A lysine, long, flexible and positively charged at its tip, stood among glycines, a valine and a proline on a helical stretch of the target, a DUF4845 domain-containing protein from Gemmatimonadota. Nearby lay a strand and an arginine-bearing loop. The binder was a nanobody (VHH) of 112 residues. All structures and binding effects described here came from computation rather than measurement.

Target sequence: MVTHRGTRWRNRRGMTRIGCLFGLLLFVTGVYYGVNIGSVYMRYWRLVDEMRGQAKVAPGIDDDAIRRRLLHKIEDLGLPEEARKLSINRTYRPREIRINTTYRDTLVLPFFKYIITFNPEAKQPL

Starting nanobody: EVQLVESGGGLVQAGGSLRLSCVASGILSDDDVLAWYRQPPGNERDWVATIYGGDTYYADSVKGRFTVSRDNAKNTLYLQMNSLEPEDTATYYCWDSDRKIWGQGTLVTVSS

Predicted starting complex, target first:
Amino acid sequence: MVTHRGTRWRNRRGMTRIGCLFGLLLFVTGVYYGVNIGSVYMRYWRLVDEMRGQAKVAPGIDDDAIRRRLLHKIEDLGLPEEARKLSINRTYRPREIRINTTYRDTLVLPFFKYIITFNPEAKQPL
Amino acid sequence: EVQLVESGGGLVQAGGSLRLSCVASGILSDDDVLAWYRQPPGNERDWVATIYGGDTYYADSVKGRFTVSRDNAKNTLYLQMNSLEPEDTATYYCWDSDRKIWGQGTLVTVSS
């Protein structure tokens, strides 16, 4: 039994074109959101990597050198001013260095603003 | 299962020299951050030297007397210790900062 609903499916050749446009819109929207979300996490990962690098050579450099290098990286990444409040702690039982900070990054999307809190940290023995 | 094995430790008179070797069971590269630590008897482990690429770093107590180097072809980290003092008596450990692995240690005793 062929119904007009079957004909409705065939008359959807414009719906096939609309389907392609809808698919393209979803793809473009997904890419746009993905890039914005990805950039926030990429900045976090790059800061963590720099902190780990500084911690690995920490026994041979002072806290002021570590702070200067990390502040430069924070500026290069365009991170919020909060991230510049670096905590550099050297302990002696156990002998280790701990470098950390906390910052809030804002994810700005066309209809949304989300605040994400990051706590990058690196530890290495002294 | 990467392992670090130190060797070259022993007894030496004050003013003497000794070269420690640390052989890695994995491949070493210039990107690896490798270090020497030492633990004097009854004391905490102290940092001695670090090598990262072409850059070397030394504790103030050993600067000018010790030289850290690496041979990537042999997967070996070296510590050349010159002008040894009785205070340098310790167990010396190799440390891989990237893999967070300690070696077993080699004892160096400096007699007066």

Residues were numbered sequentially along each chain, not by an antibody scheme. Each trial made substitutions in the binding loops (CDRs) of the running best, initially the starting nanobody. That design had no reliable pose on the target, so its contacts could not be assigned.

Trial 1 made D98E in CDR3, lengthening an acidic side chain by one carbon. In the prediction, the variant behaved as a compromised binder and was dropped. It too lacked a reliable pose, so no contact explained the cost of this conservative change.

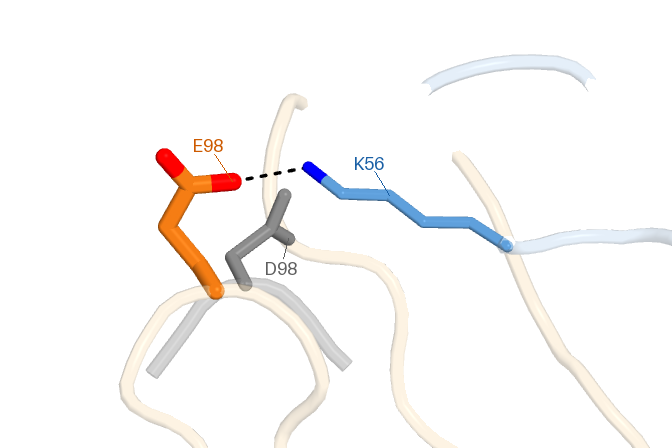
Binder substitution D98E is shown with target K56, the old side chain in gray, the new in orange and the target in blue. The close-ups each come from a single predicted structure, whose polar contacts are dashed; the text goes by what most predictions agree on, which may be fewer bonds.

Trial 2 made S97Q, exchanging a small CDR3 hydroxyl for a longer amide. Against the running best, it was predicted to leave the nanobody a poorer binder, and serine stayed. Added bulk was a possible cause, but the placement was too uncertain to tell.

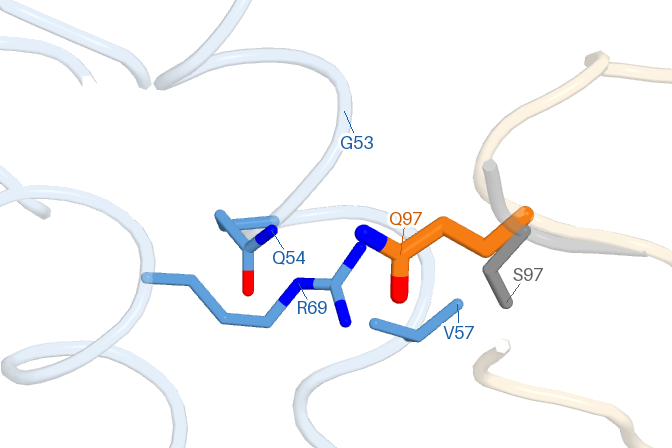
S97Q is shown with target G53, Q54, V57 and R69, the old binder laid onto the new pose.

Trial 3 combined Y52F, which removed a CDR2 hydroxyl, with S97N and D98G in CDR3. With these made, the nanobody was expected to bind worse, and none was kept. Glycine can loosen a loop, but no dependable pose emerged to support that explanation.

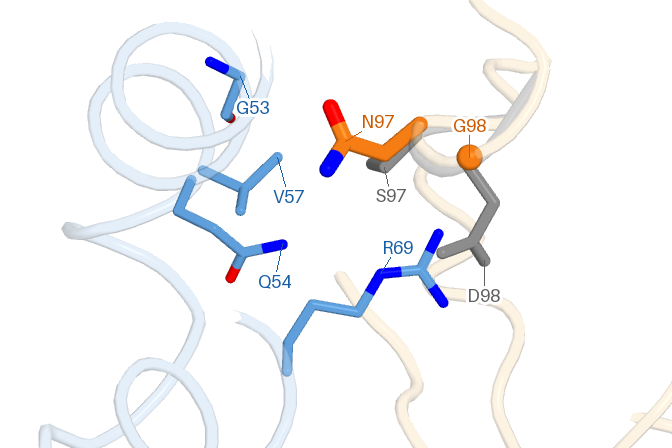
S97N and D98G appear with target G53, Q54, V57 and R69, the old binder overlaid on the new pose.

Trial 4 replaced two aromatic residues with glutamine, through Y57Q in CDR2 and W95Q in CDR3. The predicted affinity trailed that of the running best, so both rings stayed. Losing broad packing surfaces may have hurt, although the binding geometry remained unresolved.

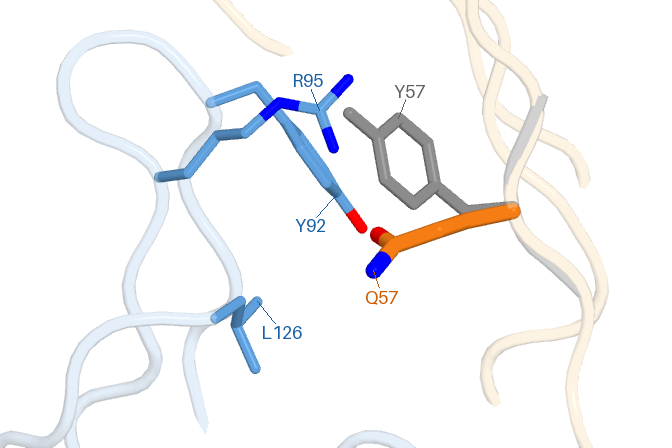
Y57Q appears with target Y92, R95 and L126, the old binder overlaid on the new pose.

Trial 5 introduced hydrophobic side chains through T50F and Y52L in CDR2 and K100L in CDR3. The modelled variant behaved as a weaker binder and was discarded. This extra nonpolar surface did not settle the nanobody onto any definite site.

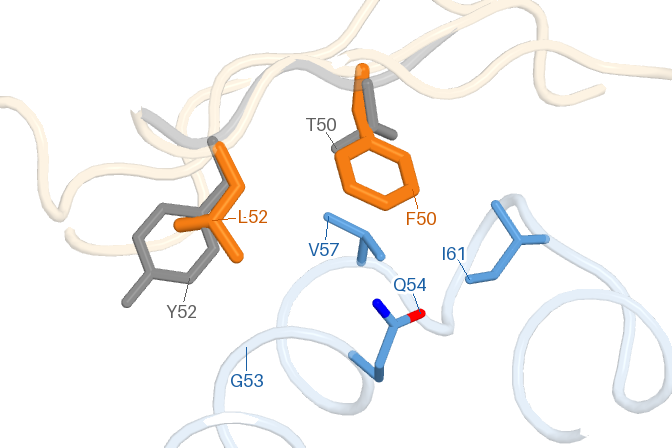
T50F and Y52L are shown with target G53, Q54, V57 and I61, the old binder laid onto the new pose.

Trial 6 paired Y57N, which traded a CDR2 ring for a short amide, with D98E. The pair was predicted to leave the nanobody a poorer binder than the running best and was set aside. Its contacts were uncertain, and since D98E had already lost alone, the effect of Y57N was unclear.

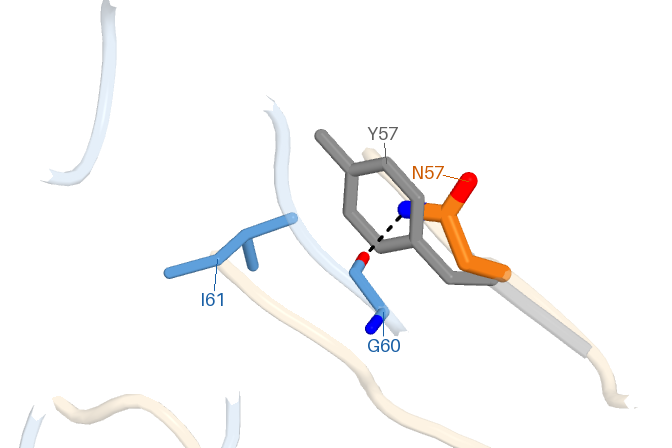
Y57N appears with target G60 and I61, the old binder superimposed on the new pose.

Trial 7 joined Y52L in CDR2 to D98E and K100N in CDR3, removing a ring and a positive charge. With these substitutions, the nanobody was expected to bind worse, and the running best stood. There was no trustworthy interface from which to read a cause.

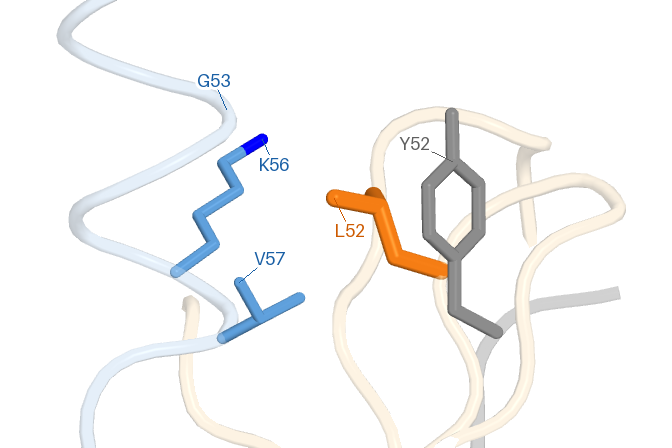
Y52L is shown with target G53, K56 and V57.

Trial 8 changed every loop, with V33D in CDR1, Y57H in CDR2 and K100H in CDR3. The computed affinity fell below that of the running best, and the set was dropped. Another acid beside binder D30, D31 and D32 may have crowded like charges, though the pose remained undetermined.

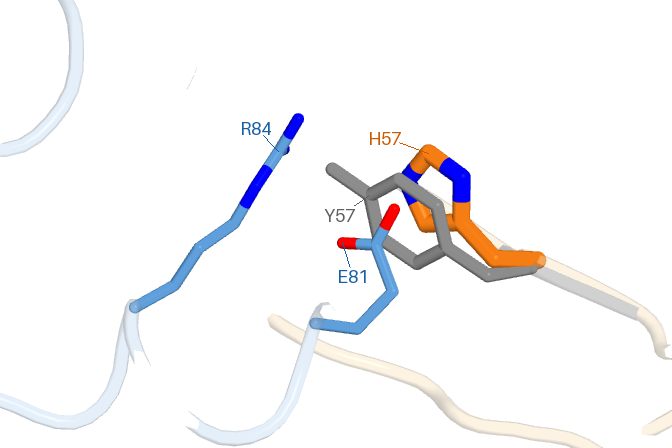
Y57H appears with target E81 and R84, the old binder laid onto the new pose.

Trial 9 made S97K and D98F, giving CDR3 more bulk and a more positive charge. The variant behaved as a compromised binder in the prediction and was not kept. Repulsion from the target's basic residues was conceivable, but no firm pose demonstrated it.

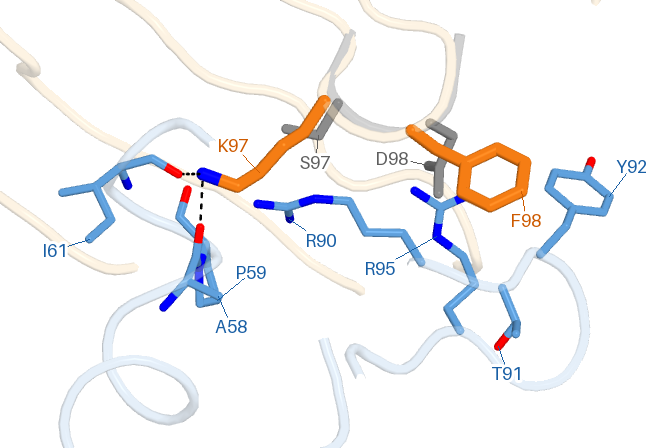
S97K and D98F appear with target residues including P59, I61, Y92 and R95, the old binder overlaid on the new pose.

Trial 10 made T50A, trimming a branched, hydroxyl-bearing CDR2 side chain to a methyl group. Against the running best, it was predicted to leave a poorer binder, so threonine stayed. With placement still uncertain, the loss had no structural explanation.

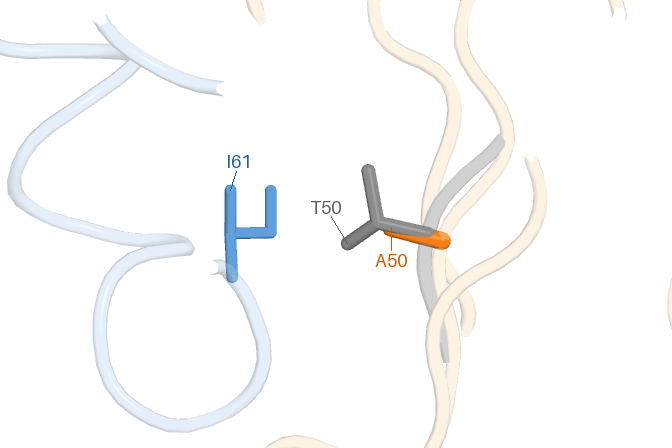
T50A is shown with target I61, the old binder superimposed on the new pose.

Trial 11 tested K100N alone, replacing the CDR3 lysine with a shorter, neutral amide. With this change the nanobody was expected to bind worse, and it was discarded. The contacts remained unknown, but simply removing this positive charge had not helped.

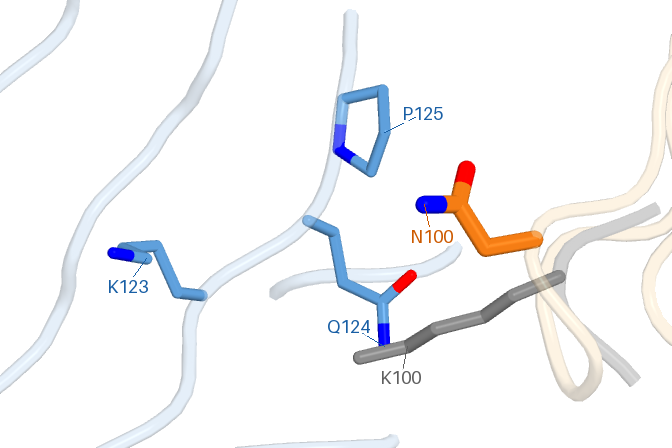
K100N is shown with target K123, Q124 and P125.

Trial 12 made D98L, swapping the CDR3 acid for a similarly shaped hydrocarbon. Its predicted affinity trailed that of the running best, and aspartate stayed. The position may have preferred a short polar group, although neither design had a pose firm enough to show why.

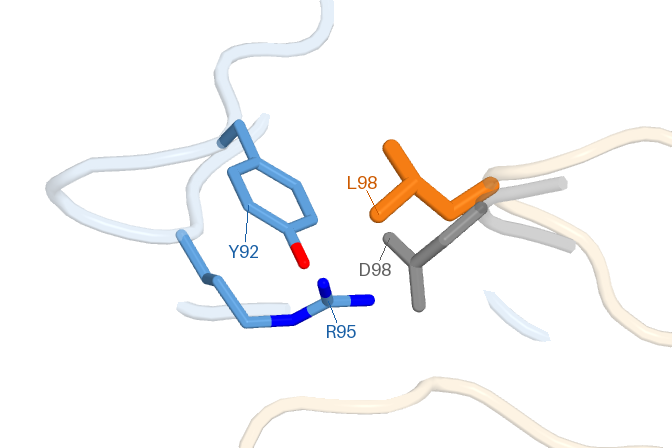
D98L appears with target Y92 and R95, the old binder laid onto the new pose.

Trial 13 made V33A, shrinking a CDR1 valine that had no assignable contacts. In the prediction, the variant behaved as a greatly improved binder and became the running best. The nanobody now took a definite pose, with its A33 against target K56. A lysine offers a hydrocarbon stem as well as a charge, and alanine probably fitted against it where the branched valine had been too bulky. Aspartate, tried here among the losing substitutions of trial 8, was also larger than alanine.

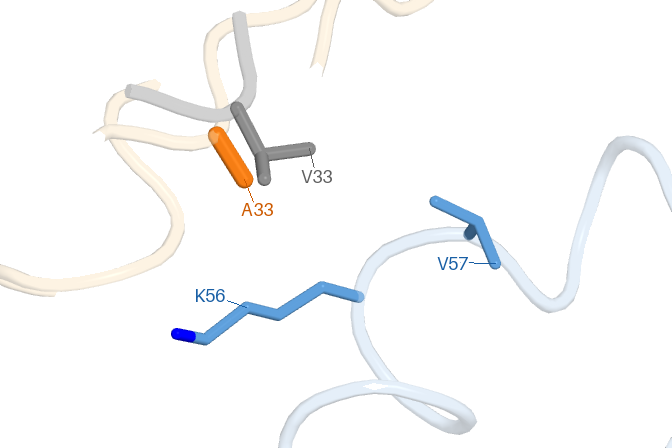
V33A is shown with target K56 and V57.

Trial 14 added W95Y and D98N in CDR3. Binder W95 had hydrogen-bonded to target Q124 and rested on target P125, while binder D98 had formed a salt bridge with target K56. Against the running best, the pair was predicted to leave the nanobody a better binder, and both were carried forward with V33A. The new Y95 preserved both strand contacts, N98 met the lysine through a hydrogen bond, and binder Y52 gained packing against that same lysine.

A smaller ring may have fitted the strand more comfortably, or a neutral amide may have been easier to withdraw from water than a carboxylate. Neither substitution was tested alone, so neither could take the credit. Still, giving up a salt bridge was compatible with a predicted gain.

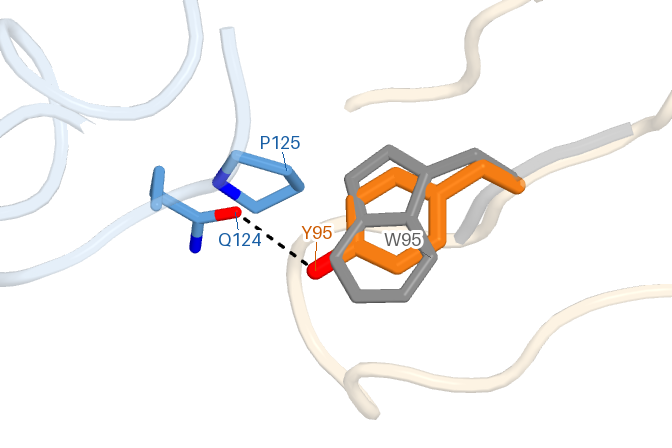
W95Y is shown with target Q124 and P125.

Trial 15 made G54D at a CDR2 glycine that had no lasting contact with the target. With it, the nanobody was expected to bind about equally well, and glycine was retained. The aspartate found no consistent partner either. It probably faced solvent, where an added charge had little to gain or lose.

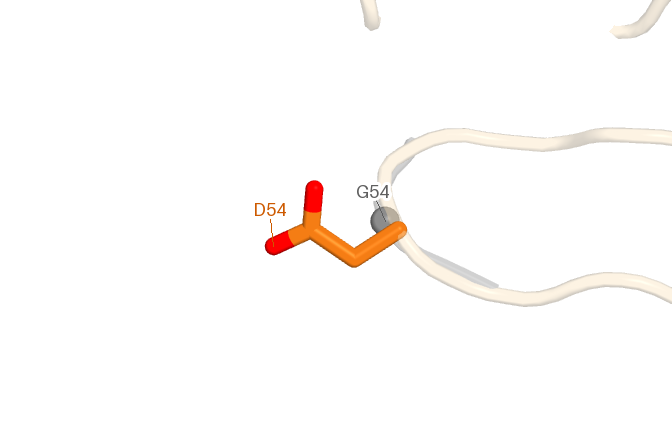
G54D is shown with no target residue close enough to be drawn.

Trial 16 made Y57N alone in CDR2, where the tyrosine had lain across target V57, G60 and I61. The predicted affinity fell far behind that of the running best, so tyrosine stayed. Asparagine only grazed target G60, and binder Y52 also lost its packing against target G53. Valine and isoleucine offer nonpolar surface, and glycine lets a flat ring approach the backbone. A short polar amide apparently could not cover this patch, and the disturbance seemed to spread to the neighbouring tyrosine.

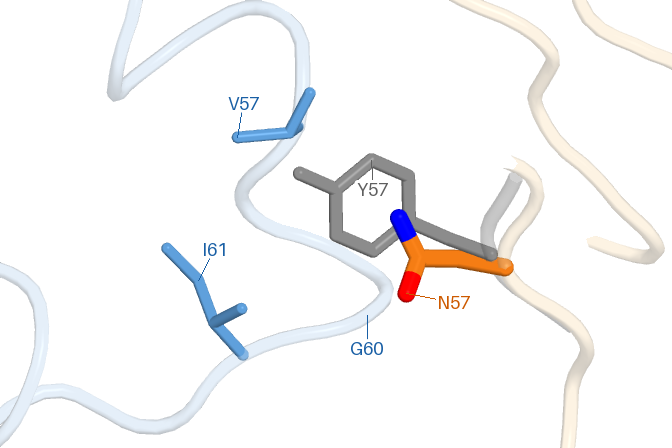
Y57N is shown with target V57, G60 and I61.

Trial 17 combined Y52T and Y57L in CDR2 with S97N in CDR3. Binder Y52 had covered target G53, K56 and V57, beside the patch under binder Y57. Binder S97 had touched target K56 and made a backbone hydrogen bond to target Q124. The modelled variant behaved as a severely compromised binder and was rejected. It no longer held a reliable pose. Removing both rings plausibly stripped away much of the helix packing, though the larger residue at position 97 could also have contributed.

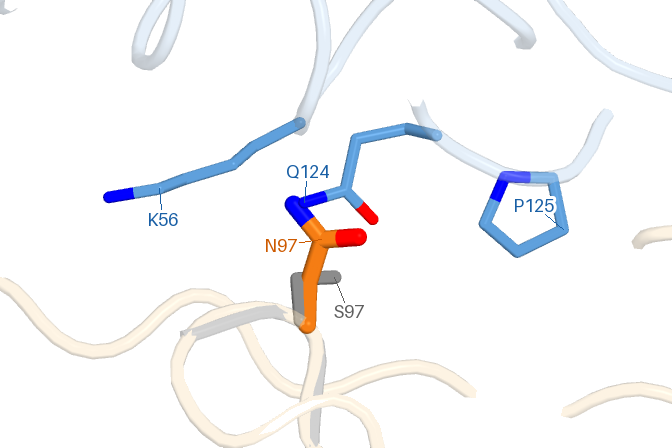
S97N appears with target K56, Q124 and P125, the variant laid onto the earlier design's pose.

Trial 18 made D30P in CDR1, G53Y in CDR2 and K100Y in CDR3. The binder's D30 and G53 had no persistent target contacts, while its K100 had hydrogen-bonded to the backbone of target K123. Against the running best, the set was predicted to leave a better binder, and all three were carried forward. Binder Y100 kept that bond and both hydrogen-bonded to and packed against target Q124. Binder P30 and Y53 found no steady partners, but binder D31 gained a backbone hydrogen bond to target K56.

Tyrosine's ring and hydroxyl seemed well suited to a strand offering both packing surface and polar groups. Proline may also have stiffened CDR1 and positioned the adjacent backbone. Because the substitutions arrived together, their contributions could not be separated.

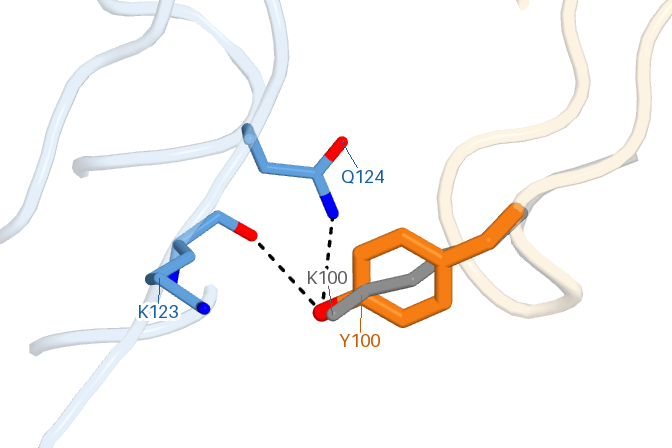
K100Y is shown with target K123 and Q124.

Trial 19 made Y52K and Y57P in CDR2. The first tyrosine had contacted target G53, K56 and V57, and the second target V57, G60 and I61. With these substitutions, the nanobody was expected to bind far worse, and neither was kept. The variant could no longer be placed with confidence. Beyond the loss of both rings, the new lysine may have been repelled by target K56, and proline may have distorted the binder's backbone.

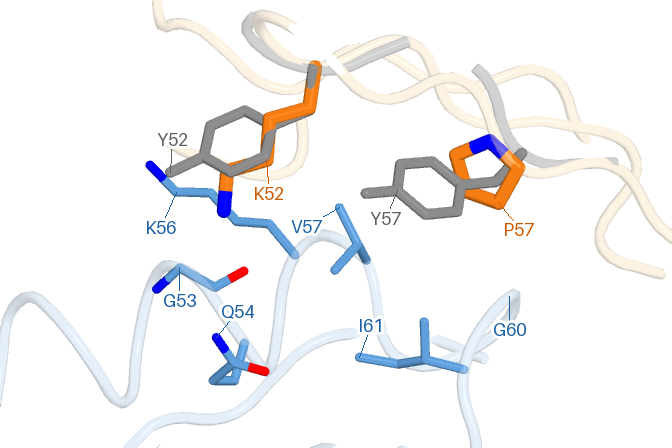
Y52K and Y57P appear with target G53, Q54, K56, V57, G60 and I61, the variant laid onto the earlier design's pose.

The best design overall came from trial 18 and carried D30P, V33A, G53Y, W95Y, D98N and K100Y. It was predicted to bind far better than the starting nanobody, through a confidently modelled interface.

Final sequence: EVQLVESGGGLVQAGGSLRLSCVASGILSPDDALAWYRQPPGNERDWVATIYYGDTYYADSVKGRFTVSRDNAKNTLYLQMNSLEPEDTATYYCYDSNRYIWGQGTLVTVSS

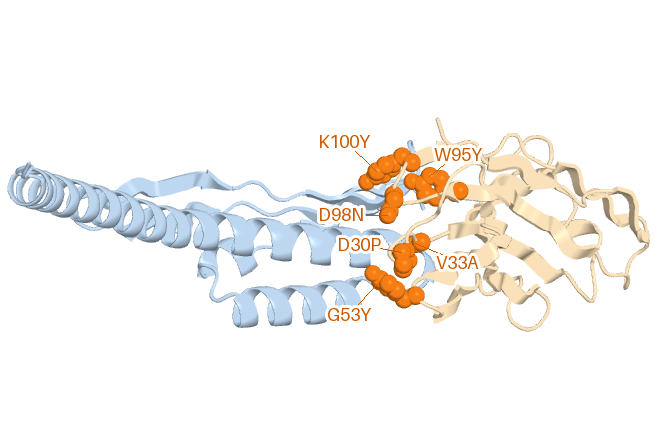
The whole final complex is shown with the target in pale blue, the binder in pale orange and the side chains that differ from the start as orange spheres.

Taken together, the predictions favored a binder that surrounded target K56 with a small alanine at position 33, serine at 97, a short polar side chain at 98 and the backbone of residue 31. Along the same helical stretch and the adjoining target I61, they favored the broad rings of binder Y52 and Y57. On the target strand from K123 to P125, they favored aromatic residues able to hydrogen-bond, namely binder Y95 and Y100, although each arrived with other substitutions.

The binder's framework, never varied, completed the modelled interface. Its Y37 hydrogen-bonded to the backbone of target P125 and lay against that proline and target L126, its W102 also met the proline, and its W47 covered target P59 and G60. Its acidic E44 formed salt bridges with target R93 and R95, and its D46 paired with the latter.

The predictions weighed against a branched side chain at binder position 33 and against replacing the helix-facing tyrosines, most clearly Y57. Less certainly, since those designs lacked reliable poses, they disfavored larger residues at 97 and longer or nonpolar ones at 98. Above all, they favored leaving room for the target's lysine while keeping aromatic cover over the nonpolar surface beside it.